What makes an antibody Fv better against a Halomonas DUF4376 domain protein? A round-by-round walkthrough

Target, a DUF4376 domain-containing protein from Halomonas (possibly one domain of it): MSWLNDAEVKTADDLSREDKDKLISRIESQRKEQEAFGVVINGIRYSGDPCNRAALLEVVQFAREAQQTTFAAWKDSDGQFHANHPLSEVEQALHAIAQRRGALIALEGEYQAQVVRGEIGDINSLN
Starting antibody Fv, heavy and light variable domains: VH: QVQLLQSGAELVRPGSSVKISCKASGYAFALYPIHWVKQRPGQGLEWIGQINLVEDTIHYNGNFRDKATLTADKSSSTAYMHLSSLTSEDSAVYFCARPLGPFAILKYWGQGTLVTVSA VL: DIQMTQSPASLSVSVGETVTITCRASENIKKRLIWYQQKQGKSPQLLVYAASKLADGVPSRFSGSGSGTQYSLKINSLQSEDFGSYYCQHYGEYSATFGAGTKLEIK

A model of the two together, with the target as the first chain:
């Protein structure tokens, strides 16, 4: 049996590579989804998406420079307002968000390495 | 499709133990916690605990701390619950469930595993 | 520990009726409340989370409401497939607390 010419035939490695890229993209998307949920401190949610992380960094830096220990009004990630909100809790949340993101990225890297090596089974059924 | 496939029904004697498996597919297993829930026949739902591989933590309902042991194997994408010193009070359907995120908003459920403890 | 008090324990109603099920928390749970539906012999299915957000694929005849300690699930124009058991749940950081359930039966 003759094969098609090389220009038209996708090899088994090419199809496998497309499936691997798809899985890698889905793993990253799931990591970002889990990152965005963020953390809860004393019943108040701080989302972990890039925009909120940047906003938290900015307000913490400014408050420290101004020697401010509270925020007159704080809108949490569930849309509720808190008066005289402590800077220390926002600092705690920022730290927890960073730790969570680091742990999530490490797991993403482990999964992606396994995908590249062809070692992952059940995750390759992601759609 | 996210799927949680649990091990089959168990008929066991009092004083023995059982280990229930929950095989996950369709998502990156270690990025999401797994929760376990008990339901006695004709009764409501009772939270047993959760295992979180992101944080490397396990949390138990106090009623189950001496009854249930939660483990997980990332390489096989499988969570396990071991129930020890079984009595008739442990006869129930046991569910594993995966939340939407880190909080217990349980979107995806296994089919349940019936455990019957009979003399 | 948070206690969830769900009422009524059972209801016998007809297709087309409007049903309200209530859940009371022992303290302010800040809308961290979920509703599940469970049909006989099946796994629970997520209906509502964050007190009022419908899960994907849930018909618009279902609605959740409430704040503080008082929460409700409303089912407008009940359909034959809506019969079964309903559970509220509070969620903490890692934990879950379920209400005792409401059995919704056809009259």
């Amino acid at each position: 049996m003759s094969w098609l010419n090389d220009a038209e035939v996708k090899t088994a490695d090419d199809l496998s590579r497309e499936d691997k890229d798809k899985l890698i993209s889905r793993i990253e998307s799931q990591r970002k989804e889990q990152e965005a949920f963020g953390v809860v401190i004393n019943g108040i949610r701080y989302s972990g998406d890039p925009c909120n992380r940047a906003a938290l960094l900015e307000v913490v830096q400014f408050a420290r420079e101004a020697q401010q220990t509270t925020f007159a009004a704080w809108k949490d990630s569930d849309g509720q307002f808190h008066a005289n909100h402590p800077l220390s809790e926002v600092e705690q949340a920022l730290h927890a968000i960073a730790q969570r993101r680091g742990a999530l990225i490490a797991l993403e890297g482990e999964y992606q390495a396994q995908v590249v090596r062809g070692e992952i089974g059940d995750i390759n059924s992601l759609n | 499709q996210v799927q949680l496939l649990q091990s089959g029904a168990e008929l066991v004697r009092p004083g023995s133990s059982v280990k229930i498996s929950c095989k996950a597919s369709g998502y990156a297993f270690a990025l999401y916690p797994i929760h376990w829930v008990k339901q006695r026949p004709g009764q409501g739902l009772e939270w047993i605990g959760q295992i979180n591989l992101v944080e490397d933590t396990i949390h138990y309902n106090g009623n189950f701390r001496d009854k249930a042991t939660l483990t997980a194997d990332k390489s096989s994408s499988t969570a396990y619950m071991h129930l020890s010193s079984l009595t008739s009070e442990d006869s129930a359907v046991y569910f594993c469930a995966r939340p939407l995120g880190p909080f217990a908003i349980l979107k995806y459920w296994g089919q349940g595993t019936l455990v019957t403890v009979s003399a | 520990d948070i206690q969830m008090t769900q009422s009524p324990a059972s209801l016998s109603v007809s297709v087309g009726e409007t049903v309200t099920i209530t859940c009371r928390a022992s303290e302010n749970i800040k809308k961290r409340l979920i509703w599940y539906q469970q049909k006989q012999g099946k796994s629970p299915q997520l209906l509502v989370y964050a007190a009022s957000k419908l899960a994907d694929g849930v018909p618009s005849r279902f609605s959740g409401s409430g704040s503080g300690t008082q929460y409700s699930l409303k089912i407008n124009s009940l359909q034959s497939e809506d019969f079964g058991s309903y559970y509220c749940q509070h969620y903490g950081e890692y934990s879950a607390t379920f209400g005792a359930g409401t059995k919704l039966e056809i009259k």

Antibody residues are numbered sequentially along each chain, so these are not Kabat or IMGT numbers. The binding effects described here come from structure-based prediction; nobody measured them, and the structures are modelled too.

The site is mostly helical. Target Gln30, Arg31, Glu33, Gln34 and Phe37 lie along one helix, and Leu104, Leu107, Glu110 and Tyr111 along another. A strand supplies Val40 and Arg45, and a loop supplies Asp78. In the starting model, the first heavy-chain loop (CDR-H1, around residues 26 to 32) sat against the helices. Heavy Phe103, in CDR-H3, packed on Val40 and Arg45, while light Arg32 formed a salt bridge with Asp78. In each round, mutations were made to the best design so far, called the reference.

1. This round combined two heavy-chain mutations, tyrosine 27 to aspartate and phenylalanine 103 to methionine. The double mutant came out behind the reference in the prediction, so the start stayed in place. Tyr27, in CDR-H1, had only light contact with target Gln30, Ile123 and Leu126, and Asp27 lost the touch on Leu126. Met103 still packed on Val40 and Arg45, but without an aromatic ring, which may have made it a poorer partner there. The two effects can't be separated.

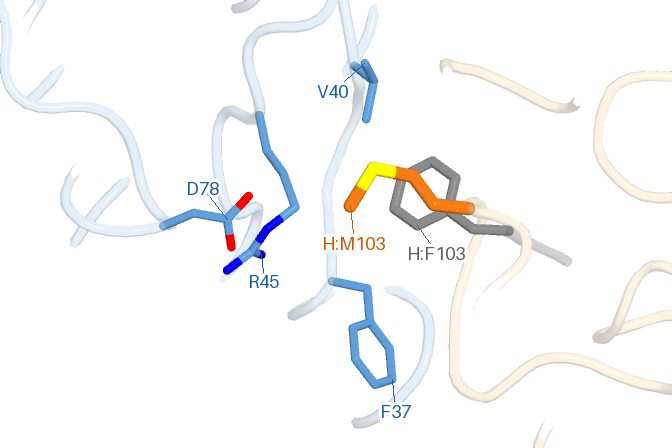
Heavy phenylalanine 103 to methionine near target Phe37, Val40, Arg45 and Asp78, with the old side chain gray, the new one orange and the target's residues blue. Dashes in these pictures mark polar contacts in a single prediction; a bond that most other predictions lack is treated as absent in the text.

2. Next came alanine 30 to serine and leucine 31 to phenylalanine, neighbors in heavy CDR-H1. Predicted affinity fell, and the reference was kept. On paper the contacts grew: Ser30 added a hydrogen bond to target Tyr111, and Phe31 reached Ile27, Leu104, Glu108 and Tyr111 as well as Leu31's old partners. But heavy Lys23 lost its salt bridge with Asp122, and heavy Tyr32 its hydrogen bond to Glu33. Perhaps the bulkier ring gained greasy contact at the expense of polar ones.

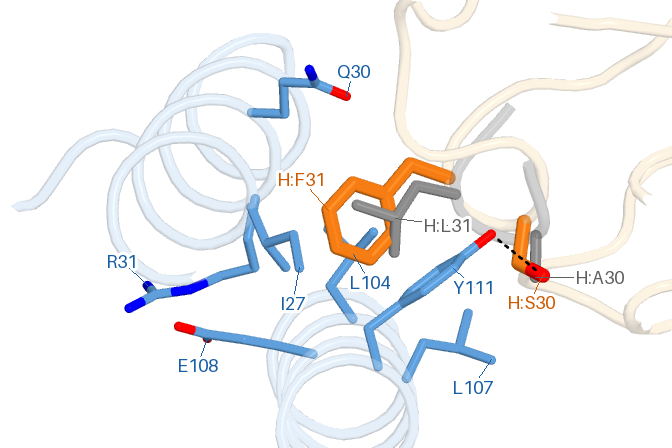
Heavy leucine 31 to phenylalanine and alanine 30 to serine, with target Ile27, Gln30, Arg31, Leu104, Leu107, Glu108 and Tyr111.

3. Two heavy-chain residues became glycine: tyrosine 32 in CDR-H1 and leucine 53 in CDR-H2. The modelled interaction got much weaker, and the reference stood. Tyr32 had packed on target Gln30 and Gln34 and hydrogen-bonded to Glu33, whereas Leu53 made only slight contact with Leu107. Glycine has no side chain to replace any of this. The model gave no trustworthy placement for the mutant, so its new contacts can't be read.

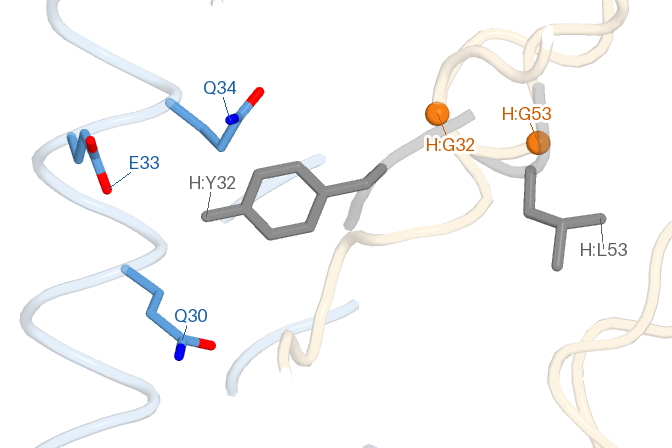
Heavy tyrosine 32 to glycine and leucine 53 to glycine, with target Gln30, Glu33 and Gln34.

4. Here heavy glycine 26 went to arginine, at the start of CDR-H1, and heavy glycine 101 to tyrosine, in CDR-H3. The pair came out ahead in the prediction and became the new reference. Both glycines had only grazed the target. Arg26 now packed on Asn127, and its backbone hydrogen-bonded to the target's own Arg26. Tyr101 packed on Phe37, a plausible aromatic pairing. Which mutation mattered more is unknown.

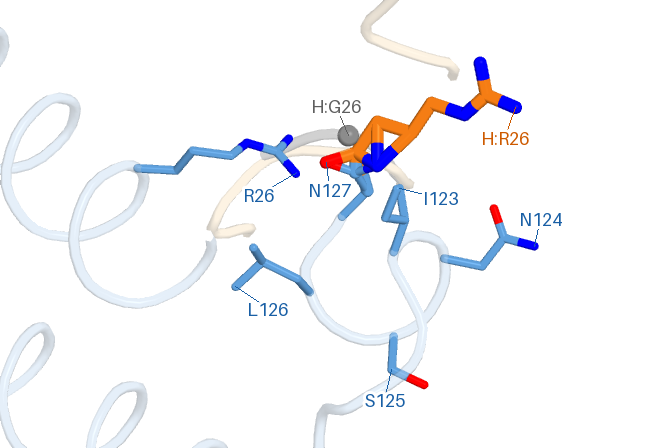
Heavy glycine 26 to arginine, with target Arg26, Ile123, Asn124, Ser125, Leu126 and Asn127.

5. The heavy chain then took tyrosine 32 to valine and phenylalanine 103 to leucine. This was a large predicted loss, and the mutations were dropped. Val32 kept only a faint touch on Gln34, having no hydroxyl to bond with Glu33. Leu103 held on to Val40 and Arg45 but lost Phe37. The whole binder also shifted in the model, and heavy Ala28 lost its backbone hydrogen bond to Gln30, so the damage was not confined to the mutated positions.

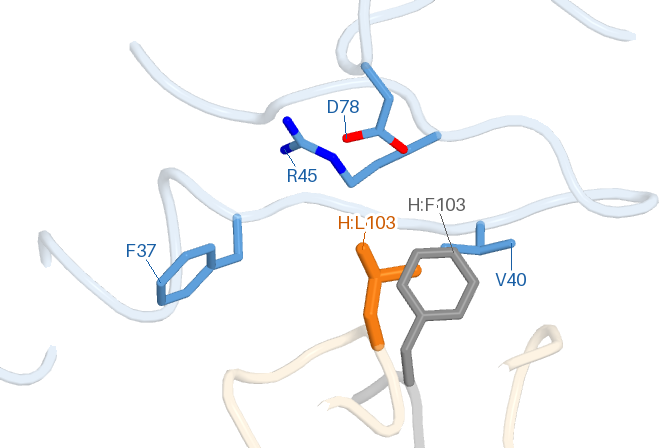
Heavy phenylalanine 103 to leucine, with target Phe37, Val40, Arg45 and Asp78.

6. Threonine replaced two heavy-chain tyrosines, 32 and 101. Predicted affinity fell sharply, leaving the reference unchanged. Before the change, Tyr32 packed on Gln30 and Gln34 and bonded to Glu33, and Tyr101 packed on Phe37. Threonine keeps a hydroxyl but is much smaller and has no ring, so it probably could not fill either place. The mutant's pose was too uncertain to say more.

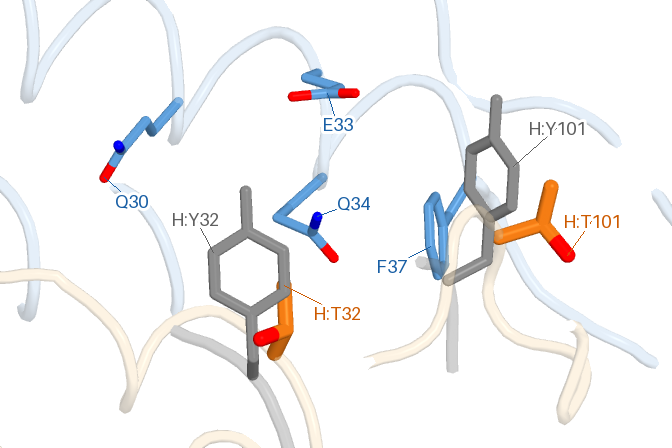
Heavy tyrosine 32 to threonine and tyrosine 101 to threonine, with target Gln30, Glu33, Gln34 and Phe37.

7. Alanine 30 to threonine was paired with tyrosine 101 to glycine, both in the heavy chain. The result was far behind the reference, which carried on. Ala30 had been packed on Leu107 and Tyr111, with a backbone hydrogen bond to Tyr111, so the larger threonine may have been a tight fit. Glycine 101 gave up the packing on Phe37. With no reliable pose for the mutant, neither change can be singled out.

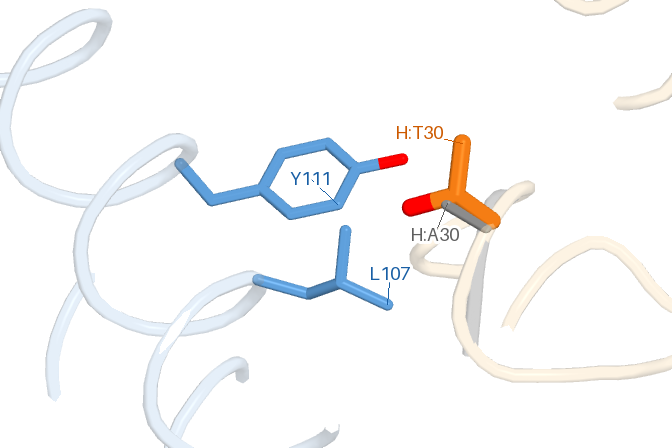
Heavy alanine 30 to threonine, with target Leu107 and Tyr111.

8. Two mutations fell in heavy CDR-H1, tyrosine 27 to leucine and leucine 31 to isoleucine. The modelled interaction weakened greatly, and the reference survived. Leu31 had packed on Gln30, Arg31 and Leu107, while Tyr27 only brushed Gln30 and Leu126. Isoleucine is as greasy as leucine but branches closer to the backbone, so shape rather than polarity may be the issue at 31. The mutant could not be placed with confidence, so that stays a guess.

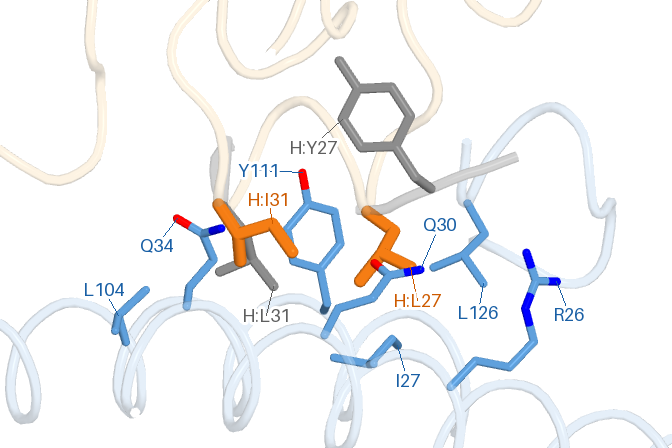
Heavy leucine 31 to isoleucine and tyrosine 27 to leucine, the variant laid onto the earlier design's pose, with target Arg26, Ile27, Gln30, Gln34, Leu104, Tyr111 and Leu126.

9. This round put tyrosine at two positions, replacing heavy phenylalanine 103 and light arginine 32, the latter in CDR-L1. It brought a predicted gain, and the double mutant became the reference. Tyr103 kept Phe103's packing on Phe37, Val40 and Arg45 and added a hydrogen bond to Asp78. Light Tyr32 gave up arginine's salt bridge with Asp78 and its bond to the backbone of Gly43, but packed on Asp78 and hydrogen-bonded to it. The added hydroxyls probably suit this acidic spot, though the two changes were never split.

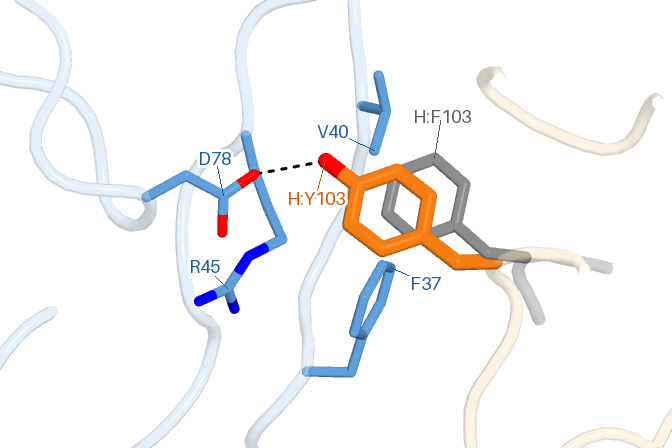
Heavy phenylalanine 103 to tyrosine, with target Phe37, Val40, Arg45 and Asp78.

10. Neighbors in heavy CDR-H3 changed together, tyrosine 101 to aspartate and proline 102 to asparagine. Predicted affinity rose, and this pair was carried forward. The contacts don't readily explain why. Tyr101 had packed on Glu33 and Phe37, and Asp101 kept only Phe37; Asn102 packed on Phe37 just as Pro102 had. The one addition was a backbone hydrogen bond from heavy Leu31 to Gln34.

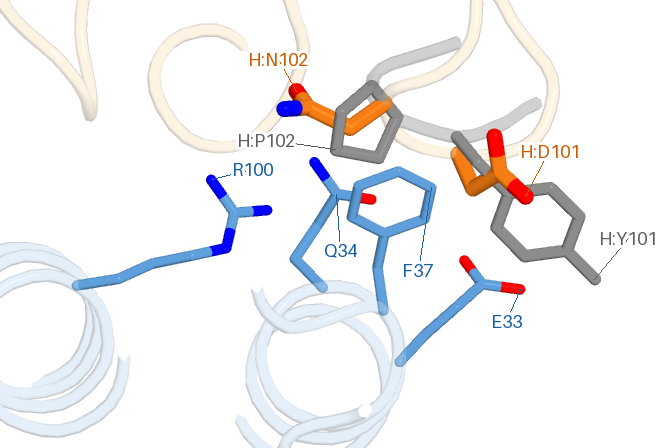
Heavy proline 102 to asparagine and tyrosine 101 to aspartate, with target Glu33, Gln34, Phe37 and Arg100.

11. The same loop was mutated again, with asparagine 102 to serine and tyrosine 103 to glutamate. The pair fell behind in the prediction, so the reference held. Ser102 gained hydrogen bonds to Gln34 and Arg100, yet Glu103 kept only Phe37, losing Val40, Arg45 and Asp78. A negative side chain is likely to be unwelcome near Asp78, which is itself negative. The new serine contacts evidently didn't make up the difference.

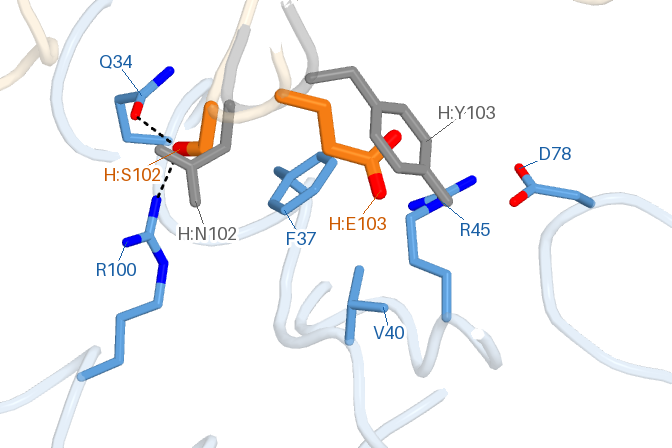
Heavy tyrosine 103 to glutamate and asparagine 102 to serine, with target Gln34, Phe37, Val40, Arg45, Asp78 and Arg100.

12. Heavy arginine 26 went to serine and light tyrosine 32 to phenylalanine. The prediction barely moved, and the reference was retained. Arg26 had packed on Asn127 and shared a backbone-to-backbone hydrogen bond with Ser125; Ser26 had neither, but its backbone bonded to target Arg26. Light Phe32 still packed on Asp78 without the hydrogen bond. Those lost contacts may be worth little, unless one change offset the other.

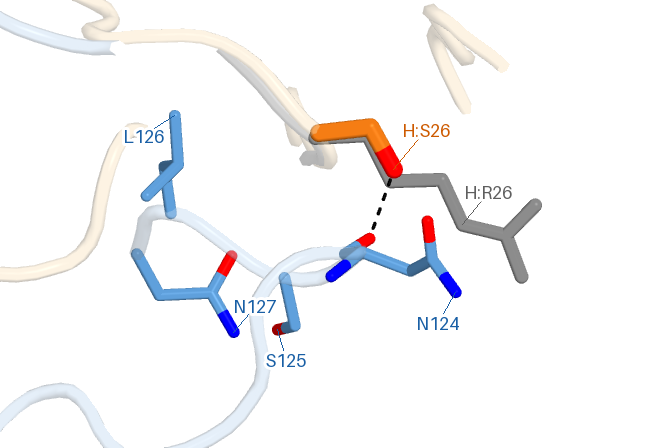
Heavy arginine 26 to serine, with target Asn124, Ser125, Leu126 and Asn127.

13. Heavy tyrosine 27 became alanine and light tyrosine 32 became histidine. This combination was far worse in the prediction and was not kept. Ala27 lost a backbone-to-backbone hydrogen bond with Leu126, though it picked up Tyr111 and Ile120. Light His32 still hydrogen-bonded to Asp78 but no longer packed on it. Backbone hydrogen bonds from heavy Ala28 to Gln30 and light Lys30 to Gln80 also vanished, suggesting a broader loosening that can't be pinned on either mutation.

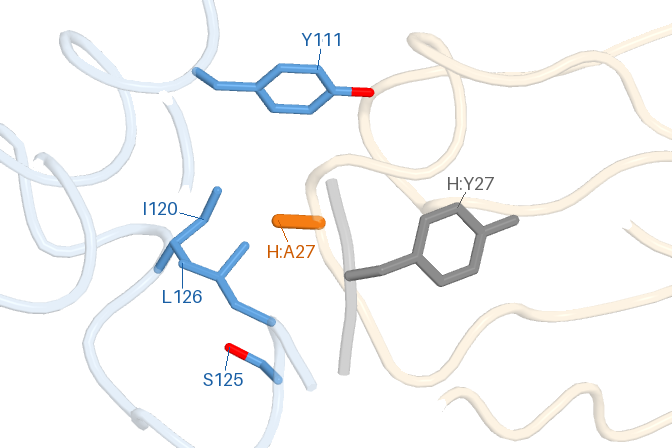
Heavy tyrosine 27 to alanine, the old binder laid onto the new pose, with target Tyr111, Ile120, Ser125 and Leu126.

14. In the heavy chain, arginine 26 was changed to isoleucine and tyrosine 103 to serine. A large predicted loss followed, and the reference stayed put. Ser103 only grazed Phe37, where Tyr103 had also packed on Val40, Arg45 and Asp78 and hydrogen-bonded to Asp78. Ile26 kept just a slight touch on Ser125. Serine is probably too small to span the patch that tyrosine covered, but the change at 26 may have contributed.

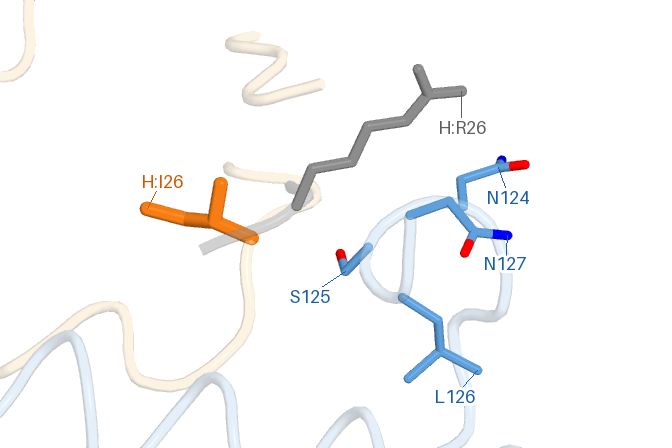
Heavy arginine 26 to isoleucine, with target Asn124, Ser125, Leu126 and Asn127.

The best design overall is therefore the one from round 10, predicted to bind far better than the start. It carries heavy Arg26, Asp101, Asn102 and Tyr103, plus light Tyr32.

Final design, heavy and light variable domains: VH: QVQLLQSGAELVRPGSSVKISCKASRYAFALYPIHWVKQRPGQGLEWIGQINLVEDTIHYNGNFRDKATLTADKSSSTAYMHLSSLTSEDSAVYFCARPLDNYAILKYWGQGTLVTVSA VL: DIQMTQSPASLSVSVGETVTITCRASENIKKYLIWYQQKQGKSPQLLVYAASKLADGVPSRFSGSGSGTQYSLKINSLQSEDFGSYYCQHYGEYSATFGAGTKLEIK

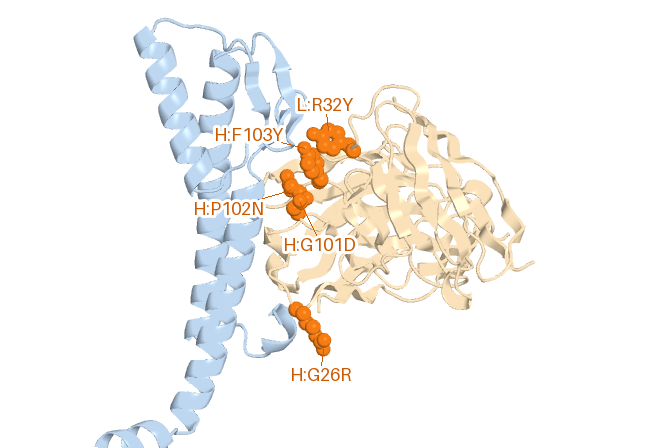
The whole final complex, with the target pale blue, the binder pale orange and the side chains that differ from the start shown as orange spheres.

So what does this target want from a binder? The predictions favor tyrosine at heavy 32, packed on Gln30 and Gln34 and bonded to Glu33. Glycine, valine and threonine all did far worse there, though each came with a second mutation. At heavy 103 they favor a large aromatic, with tyrosine the best seen, to cover Phe37, Val40 and Arg45 and reach Asp78. Methionine, leucine, glutamate and serine all appeared in losing pairs.

In CDR-H1, keep alanine at 30 and leucine at 31; the larger residues tried at 30, and both phenylalanine and isoleucine at 31, came with losses. Tyrosine 27 is also the safer choice, since aspartate, leucine and alanine all sat in weaker pairs. Heavy 26 looks more tolerant: arginine arrived with a gain and serine cost nothing clear, while isoleucine's part in its loss is uncertain.

Near Asp78, light 32 seems to accept tyrosine or phenylalanine, with histidine in doubt. Heavy 101 and 102 worked as aspartate and asparagine, for reasons the contacts leave open. Above all, avoid shrinking the aromatic residues at heavy 32 and 103, or placing negative charge beside Asp78.